The target was a BrnT family toxin from an Acidobacteriota bacterium.

Target sequence: MEFEWDENKNVANIKNHDGISFEKAVKAFDDDLAIPFEDLEHSDENETRYGLIEMCETSLVFVSFTFRGENCRIISARKASRKMEKIYADND

Starting nanobody, numbered sequentially: QVQLVETGGGLVQPGGSLKLSCAASGSDLDLVKVGWYRQAPGKQRELVATMIVEVPTNSEDSVKGRFTISRDNAKNTVYLQMNSLKPEDTAVYYCNARDSSSLSVNYWGQGTQVTVSS

This is the structural model for those sequences.
């Protein structure tokens, strides 16, 4: 299993989302307290999308991802909302 | 709503192998995070390995290359394959899971004892 992404989307994500790169987002998958969930609104019969609330360096980040074969494909990464921060803080 | 039951623990000689199983039961299960933790006598509980959906995360350094987490979604079962066992692996091993329907709740099993002794 390896991570993959569209490099043009990674560049755009850095610009649009506080300098957060997909490289940093994948390192934060090792956060013991990370909270994954299924993104039913963006999922269909052909593709299940997931979200991950994770601590990325010193900022809490929300990562959207899916699977393409055995690879985990990163779709976007951005700063977590206050709602997501509360969910993460209550995760104990 | 989710119940986890660990099996497969026991007494094993150094260098041996064990495979732990964690069977999950409940309605509409969708385990988005699964993991194994262990607690040795007199120590704090420590993370052994986790899996976010199908992505294995980093293991604890002392078990890297020896322990492998896996899952079988058809059976709602999580596994821990433990190879090259050492006496310092002696502990109670706990299964942990998070269901997609409840983001703030971690479910824990009762634990299974692994004893590695000559």
């Amino acid at each position: 299993m390896e991570f993959e992404w569209d490099e043009n989307k990674n560049v755009a994500n850095i610009k649009n989302h506080d300098g957060i790169s997909f490289e940093k987002a994948v390192k934060a998958f090792d956060d013991d307290l990370a909270i994954p969930f299924e993104d039913l609104e963006h999922s269909d019969e052909n593709e299940t999308r997931y979200g991950l609330i994770e601590m990325c360096e010193t900022s809490l980040v929300f990562v959207s991802f899916t699977f393409r074969g055995e690879n985990c494909r990163i779709i976007s990464a951005r700063k977590a909302s206050r709602k997501m921060e509360k969910i993460y803080a209550d995760n104990d | 709503q989710v119940q986890l039951v660990e099996t497969g623990g026991g007494l094993v000689q150094p260098g041996g192998s064990l495979k732990l199983s964690c069977a999950a039961s409940g309605s509409d299960l969708d385990l988005v995070k699964v993991g194994w933790y262990r607690q040795a006598p007199g120590k704090q509980r420590e993370l052994v390995a986790t899996m976010i959906v199908e992505v294995p995360t980093n293991s604890e350094d002392s078990v890297k290359g020896r322990f492998t987490i896996s899952r079988d979604n058809a059976k709602n079962t999580v596994y821990l394959q433990m190879n090259s066992l050492k006496p310092e692996d002696t502990a109670v091993y706990y299964c942990n899971a998070r269901d997609s329907s409840s983001l703030s709740v971690n479910y824990w099993g009762q634990g299974t004892q692994v004893t590695v002794s000559s």

All structures here were modeled, and the binding outcomes are predictions drawn from them, not measurements.

The first candidate carried V55->D and T57->M in CDR2, and the model said the pair greatly weakened the interface. Binder V55 had nestled among target M1, F3, F29, F67 and C72, while T57 rested against F29. The candidate could not be placed reliably, so the starting design remained the incumbent. Burying a carboxylate among nonpolar groups is costly, which made aspartate the likelier cause, although the substitutions were not tested separately.

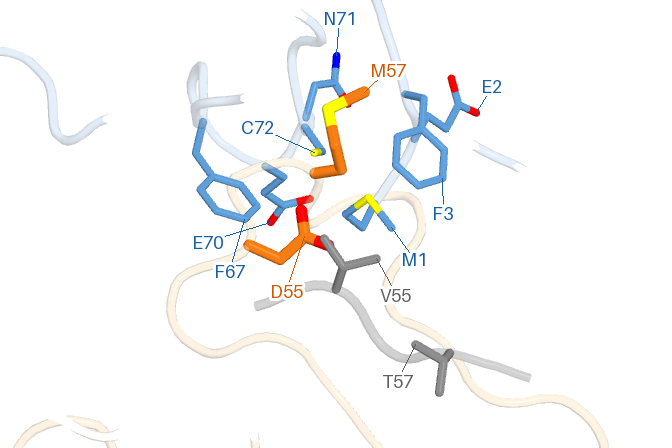
V55->D and T57->M on the earlier pose near target M1, F3, F67 and C72, with old side chains gray, new ones orange and target residues blue. Dashes in these pictures mark polar contacts in a single prediction; the text goes by what most predictions agree on, which may be fewer bonds.

The predicted effect of N58->R, also in CDR2, was detrimental to binding. The binder's asparagine had lain against target D30 and made a hydrogen bond with it involving the backbone. Arginine might seem a natural partner for aspartate, but no dependable pose emerged. The close fit of a short side chain may have mattered more than opposite charge.

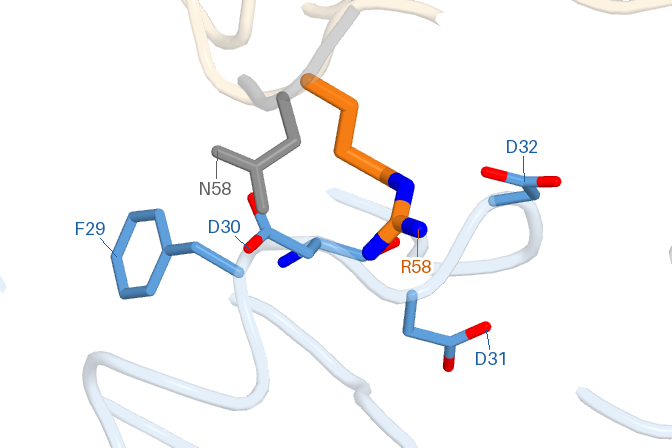
N58->R laid onto the earlier pose, near target D30 and D32.

A change was then made in CDR1, K33->I, and the computed outcome for binding was a decline. Binder K33 had hydrogen-bonded to the backbone of target D32 and A34 while leaning on P36. Isoleucine has no side-chain donor to offer those carbonyls, and the model was unsure where this candidate belonged.

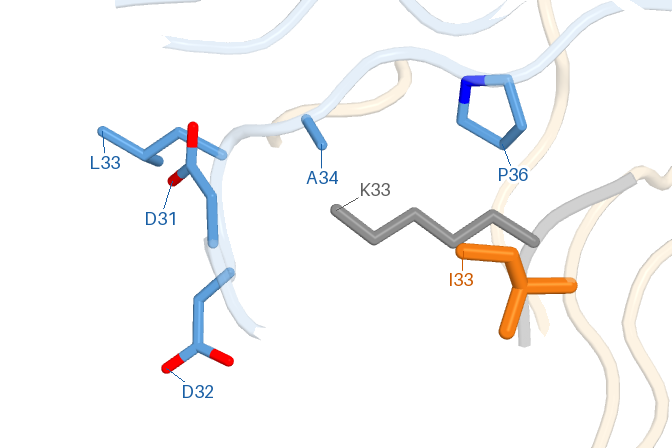
K33->I beside target D32, A34 and P36.

In terms of predicted binding, K33->L made the binder inferior to the incumbent. Leucine branches farther from the backbone than isoleucine, yet it too gave an uncertain pose. Two different hydrocarbon shapes had now fallen short, suggesting that lysine's amino group was what the target backbone needed.

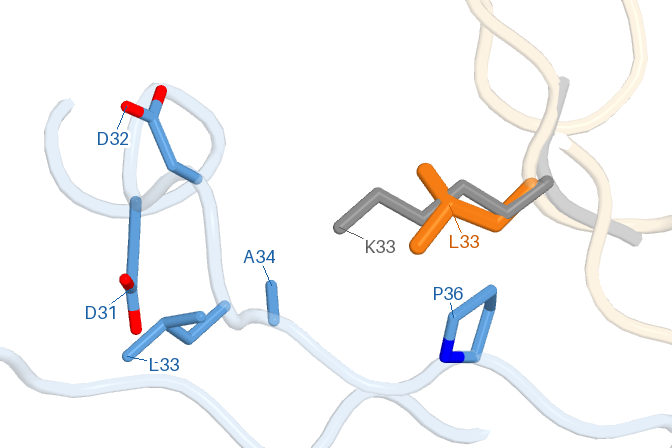
K33->L laid onto the earlier pose, near target D32, A34 and P36.

The model said that D30->K in CDR1, together with E54->W in CDR2, weakened the interface. Binder D30 had sat near the like-charged target E38, and binder E54 had touched target F67. On paper, lysine could relieve the repulsion and tryptophan could add aromatic contact. No reliable complex was found, however, and neither substitution could be singled out.

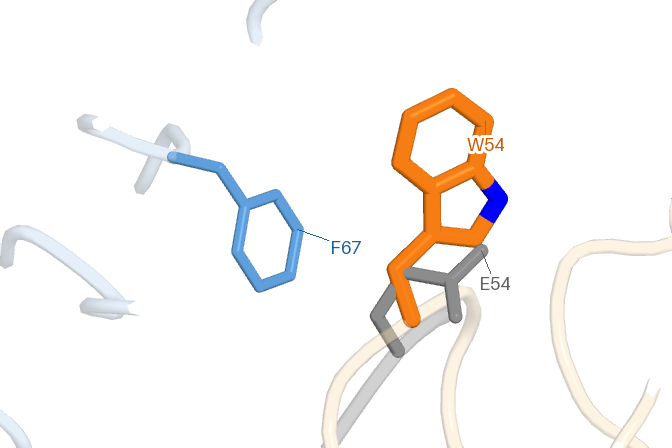
E54->W laid onto the earlier pose, next to target F67.

The modeled effect of P56->G on binding was unfavorable. This CDR2 proline had only grazed target M1, so lost contact hardly explained why the pose became uncertain. Proline restricts a backbone whereas glycine frees it, and the ring may have held its neighbors, binder V55 and T57, in position.

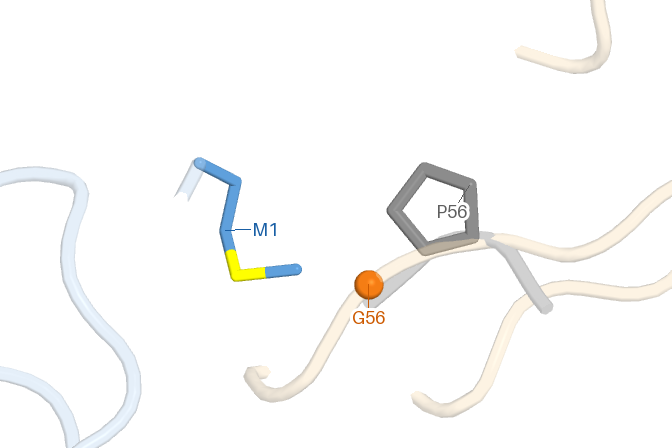
P56->G laid onto the earlier pose, near target M1.

Next came R98->M in CDR3, and the predicted outcome for binding was an improvement. The binder's arginine had lain against target I35 and hydrogen-bonded to N91. Methionine kept the I35 contact and gave up the bond. An uncharged, flexible side chain plausibly suited the isoleucine surface, though no new contact accounted for the gain. This candidate became the incumbent.

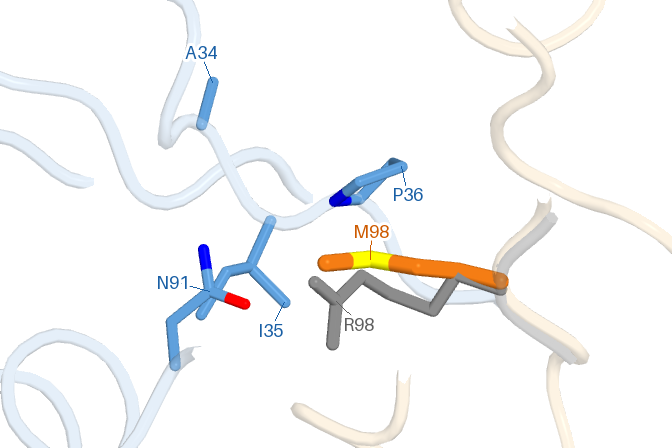
R98->M beside target I35 and N91.

As for expected binding, V53->H left the binder far inferior to the incumbent. This CDR2 valine had fitted against an aromatic cluster formed by target Y50, F65 and F67. Histidine, larger and more polar, probably suited that space poorly, and the model could not settle on a placement.

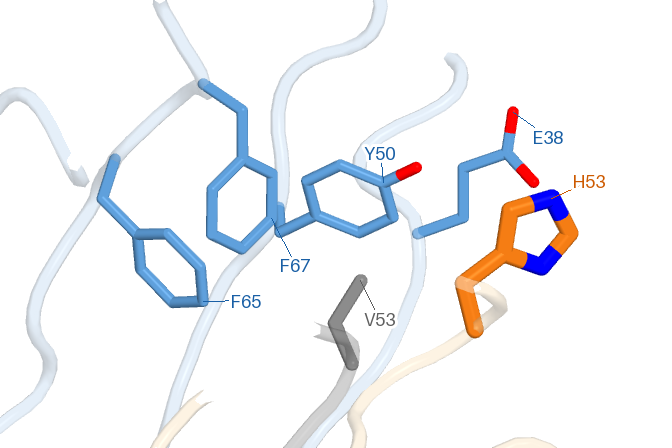
V53->H among target Y50, F65 and F67.

The model said that M98->R with V105->P, both in CDR3, greatly strengthened the interface. The restored arginine traded methionine's contact with target I35 for a hydrogen bond to N91, while binder N106 lost its own bond to N91. Position 105 made no lasting target contact as either valine or proline. Elsewhere, binder V32 gained contact with target Y50, binder S102 reached target F37, and binder S100 formed a backbone-to-backbone hydrogen bond with target E38.

This candidate became the incumbent. With position 98 reverted, it differed from the starting design only by V105->P, so its large predicted advantage over the start belonged to the proline. The ring presumably acted indirectly, shaping CDR3 so that other residues met the target better.

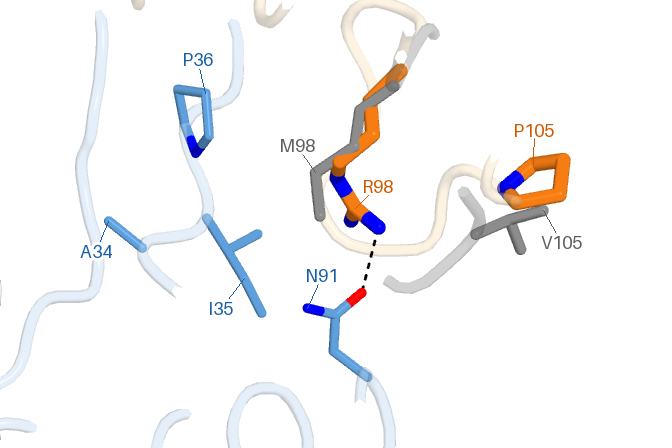
M98->R and V105->P, with target I35, P36 and N91.

The computed effect of N58->I on binding was strongly detrimental. Asparagine's hydrogen bond and close contact with target D30 disappeared, and isoleucine found no stable partner. Binder T57 picked up contact with target D30, and binder S59 bonded to target D32, but these evidently did not compensate. As with arginine, the result suggested that this acidic spot favored a compact polar side chain.

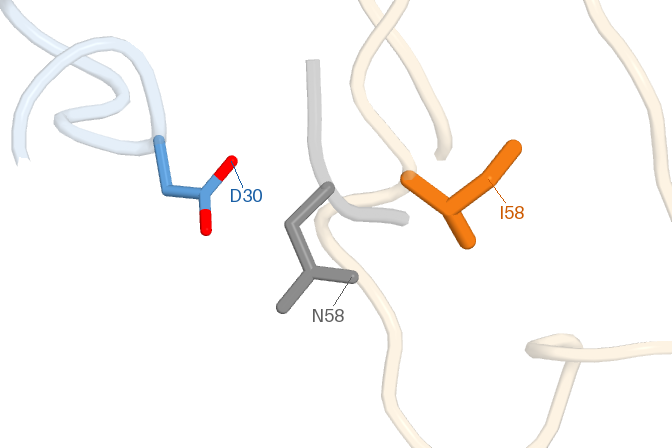
N58->I near target D30.

Another change was made in CDR3, L103->Y, and the predicted outcome was a steep decline in binding. In the incumbent, binder L103 touched target I87. Tyrosine kept that contact and added F37, so the contacts alone did not explain the loss. Touching more of the target did not guarantee a better fit.

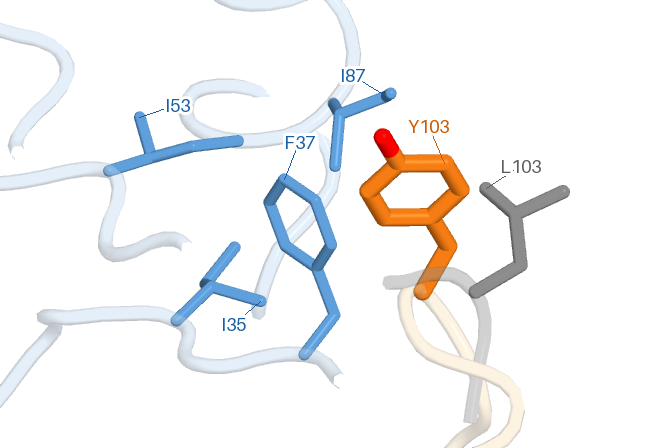
L103->Y beside target F37 and I87.

In terms of modeled binding, V32->P in CDR1 with S102->H in CDR3 made the binder much poorer than the incumbent. Binder V32 had rested on target P36 and Y50, and binder S102 on target F37 and I87. The candidate had no trustworthy pose. Proline could have distorted CDR1, or histidine could have crowded serine's place, and the pairing left both possibilities open.

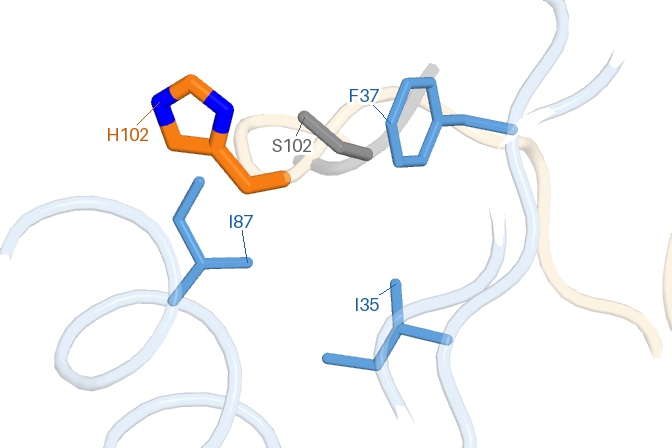
S102->H laid onto the earlier pose, near target F37 and I87.

The model said that P56->G combined with N58->H weakened the interface severely. The substitutions removed the binder proline that brushed target M1 and the asparagine that bonded to target D30, and the complex could not be placed with confidence. Glycine had already been unfavorable alone in the starting design, so histidine's share remained unknown.

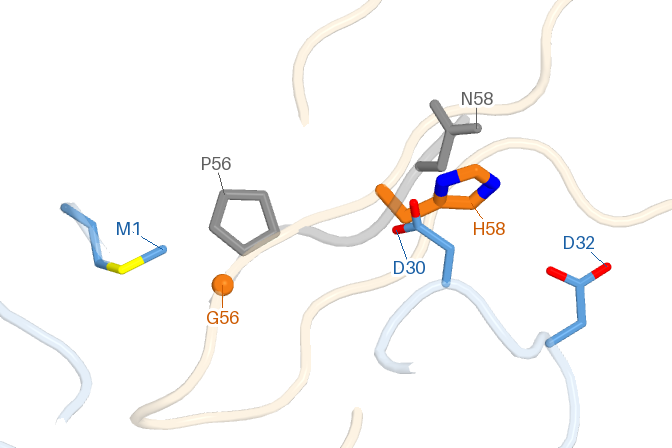
P56->G and N58->H laid onto the earlier pose, near target M1, D30 and D32.

The predicted effect of S101->M on binding was very unfavorable. This CDR3 serine had only skimmed target P36 and F37, and methionine made no persistent contact despite its reach. So little contact was lost that the cause was unclear. A larger residue may have disturbed the loop between binder S100 and S102, both of which engaged the target.

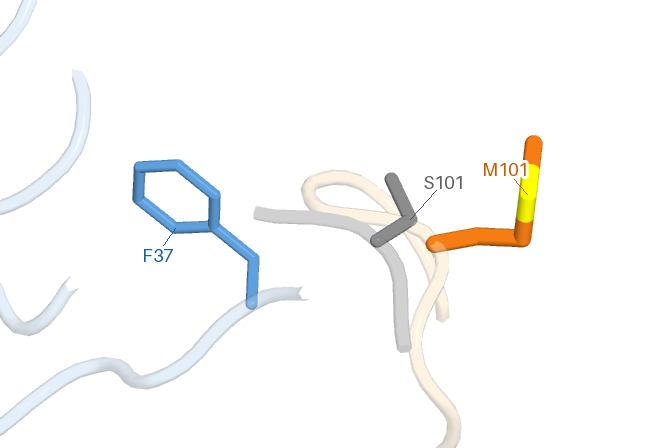
S101->M near target F37.

A change was made in CDR2, V55->L, and the computed outcome for binding was a decline. Leucine still met target M1, F3, F29 and F67, but not C72. Binder N58 gained a hydrogen bond to the backbone of target D30, while binder L47, I52 and V53 lost contact with target D32, F29 and F65, respectively. One extra carbon and a different branch point apparently shifted the loop, so the pocket seemed to select for shape as well as hydrophobicity.

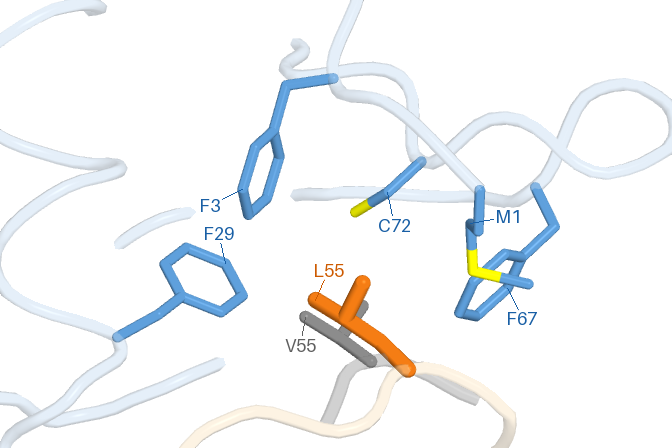
V55->L among target M1, F3, F29, F67 and C72.

For predicted binding, N58->R with L103->Y put the binder far behind the incumbent. Binder N58 had engaged target D30 and binder L103 had touched target I87, but with both replaced no reliable pose was obtained. Each substitution had been unfavorable alone, and combining them brought no rescue.

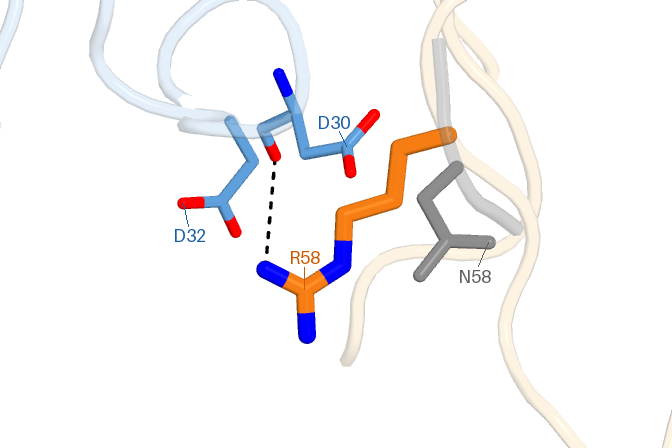
N58->R near target D30 and D32.

The model said that T57->E in CDR2 with S101->R in CDR3 greatly weakened the interface. Binder T57 had leaned on target F29, while binder S101 lay at the edge of target P36 and F37. The candidate's placement was uncertain. Glutamate might have been repelled by target D30, and arginine, like methionine, might have been too large at position 101, but their effects could not be separated.

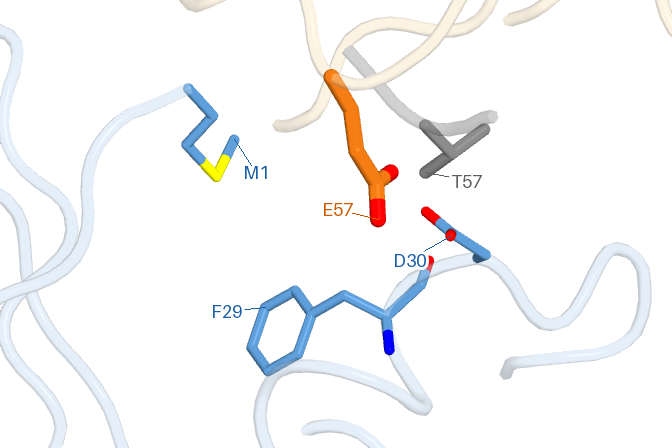
T57->E near target M1, F29 and D30.

The modeled effect of S102->N on binding was sharply detrimental. The binder's serine had touched both target F37 and I87, whereas asparagine kept only F37. A larger polar group probably fitted badly against these nonpolar residues, a reading consistent with the earlier candidate carrying histidine here.

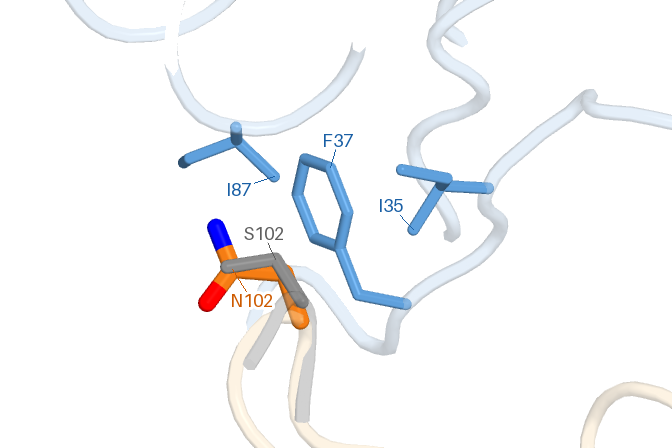
S102->N beside target F37 and I87.

The best design overall was therefore the starting nanobody with V105->P alone, which had a confidently modeled interface and was predicted to bind far better than the start.

Final sequence: QVQLVETGGGLVQPGGSLKLSCAASGSDLDLVKVGWYRQAPGKQRELVATMIVEVPTNSEDSVKGRFTISRDNAKNTVYLQMNSLKPEDTAVYYCNARDSSSLSPNYWGQGTQVTVSS

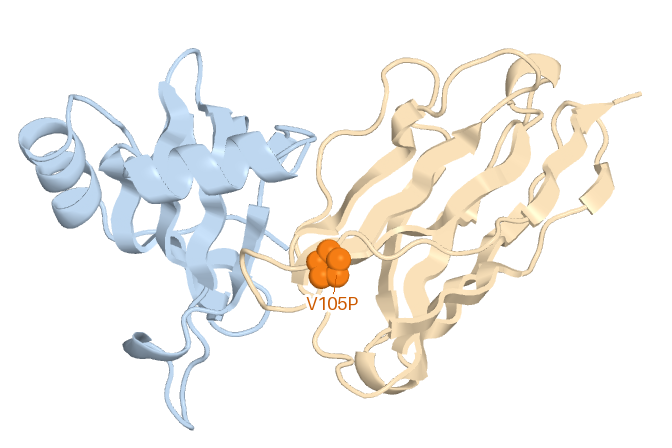
The final complex, with the target pale blue, the binder pale orange and the side chain that differs from the start shown as orange spheres.

The predictions favored a binder that met this target's hydrophobic surface with compact nonpolar side chains. Binder V55 filled the pocket of target M1, F3, F29, F67 and C72, binder V53 met target Y50, F65 and F67, and binder V32 and I52 covered target P36. Beside these, the models preferred lysine at binder position 33, bonding to the backbone of target D32 and A34, and asparagine at 58, against target D30.

In CDR3, the favored arrangement had a backbone bond from binder S100 to target E38, small serines at 101 and 102, and leucine at 103 against target I87. Binder position 98 accommodated arginine or methionine, though methionine was never tested alongside P105. Prolines at binder positions 56 and 105 were favored despite little or no target contact, probably because they shaped their loops.

The predictions argued against larger or more polar residues at binder positions 53 and 55, purely nonpolar ones at 33 and 58, arginine at 58, glycine at 56, and added bulk from 101 to 103.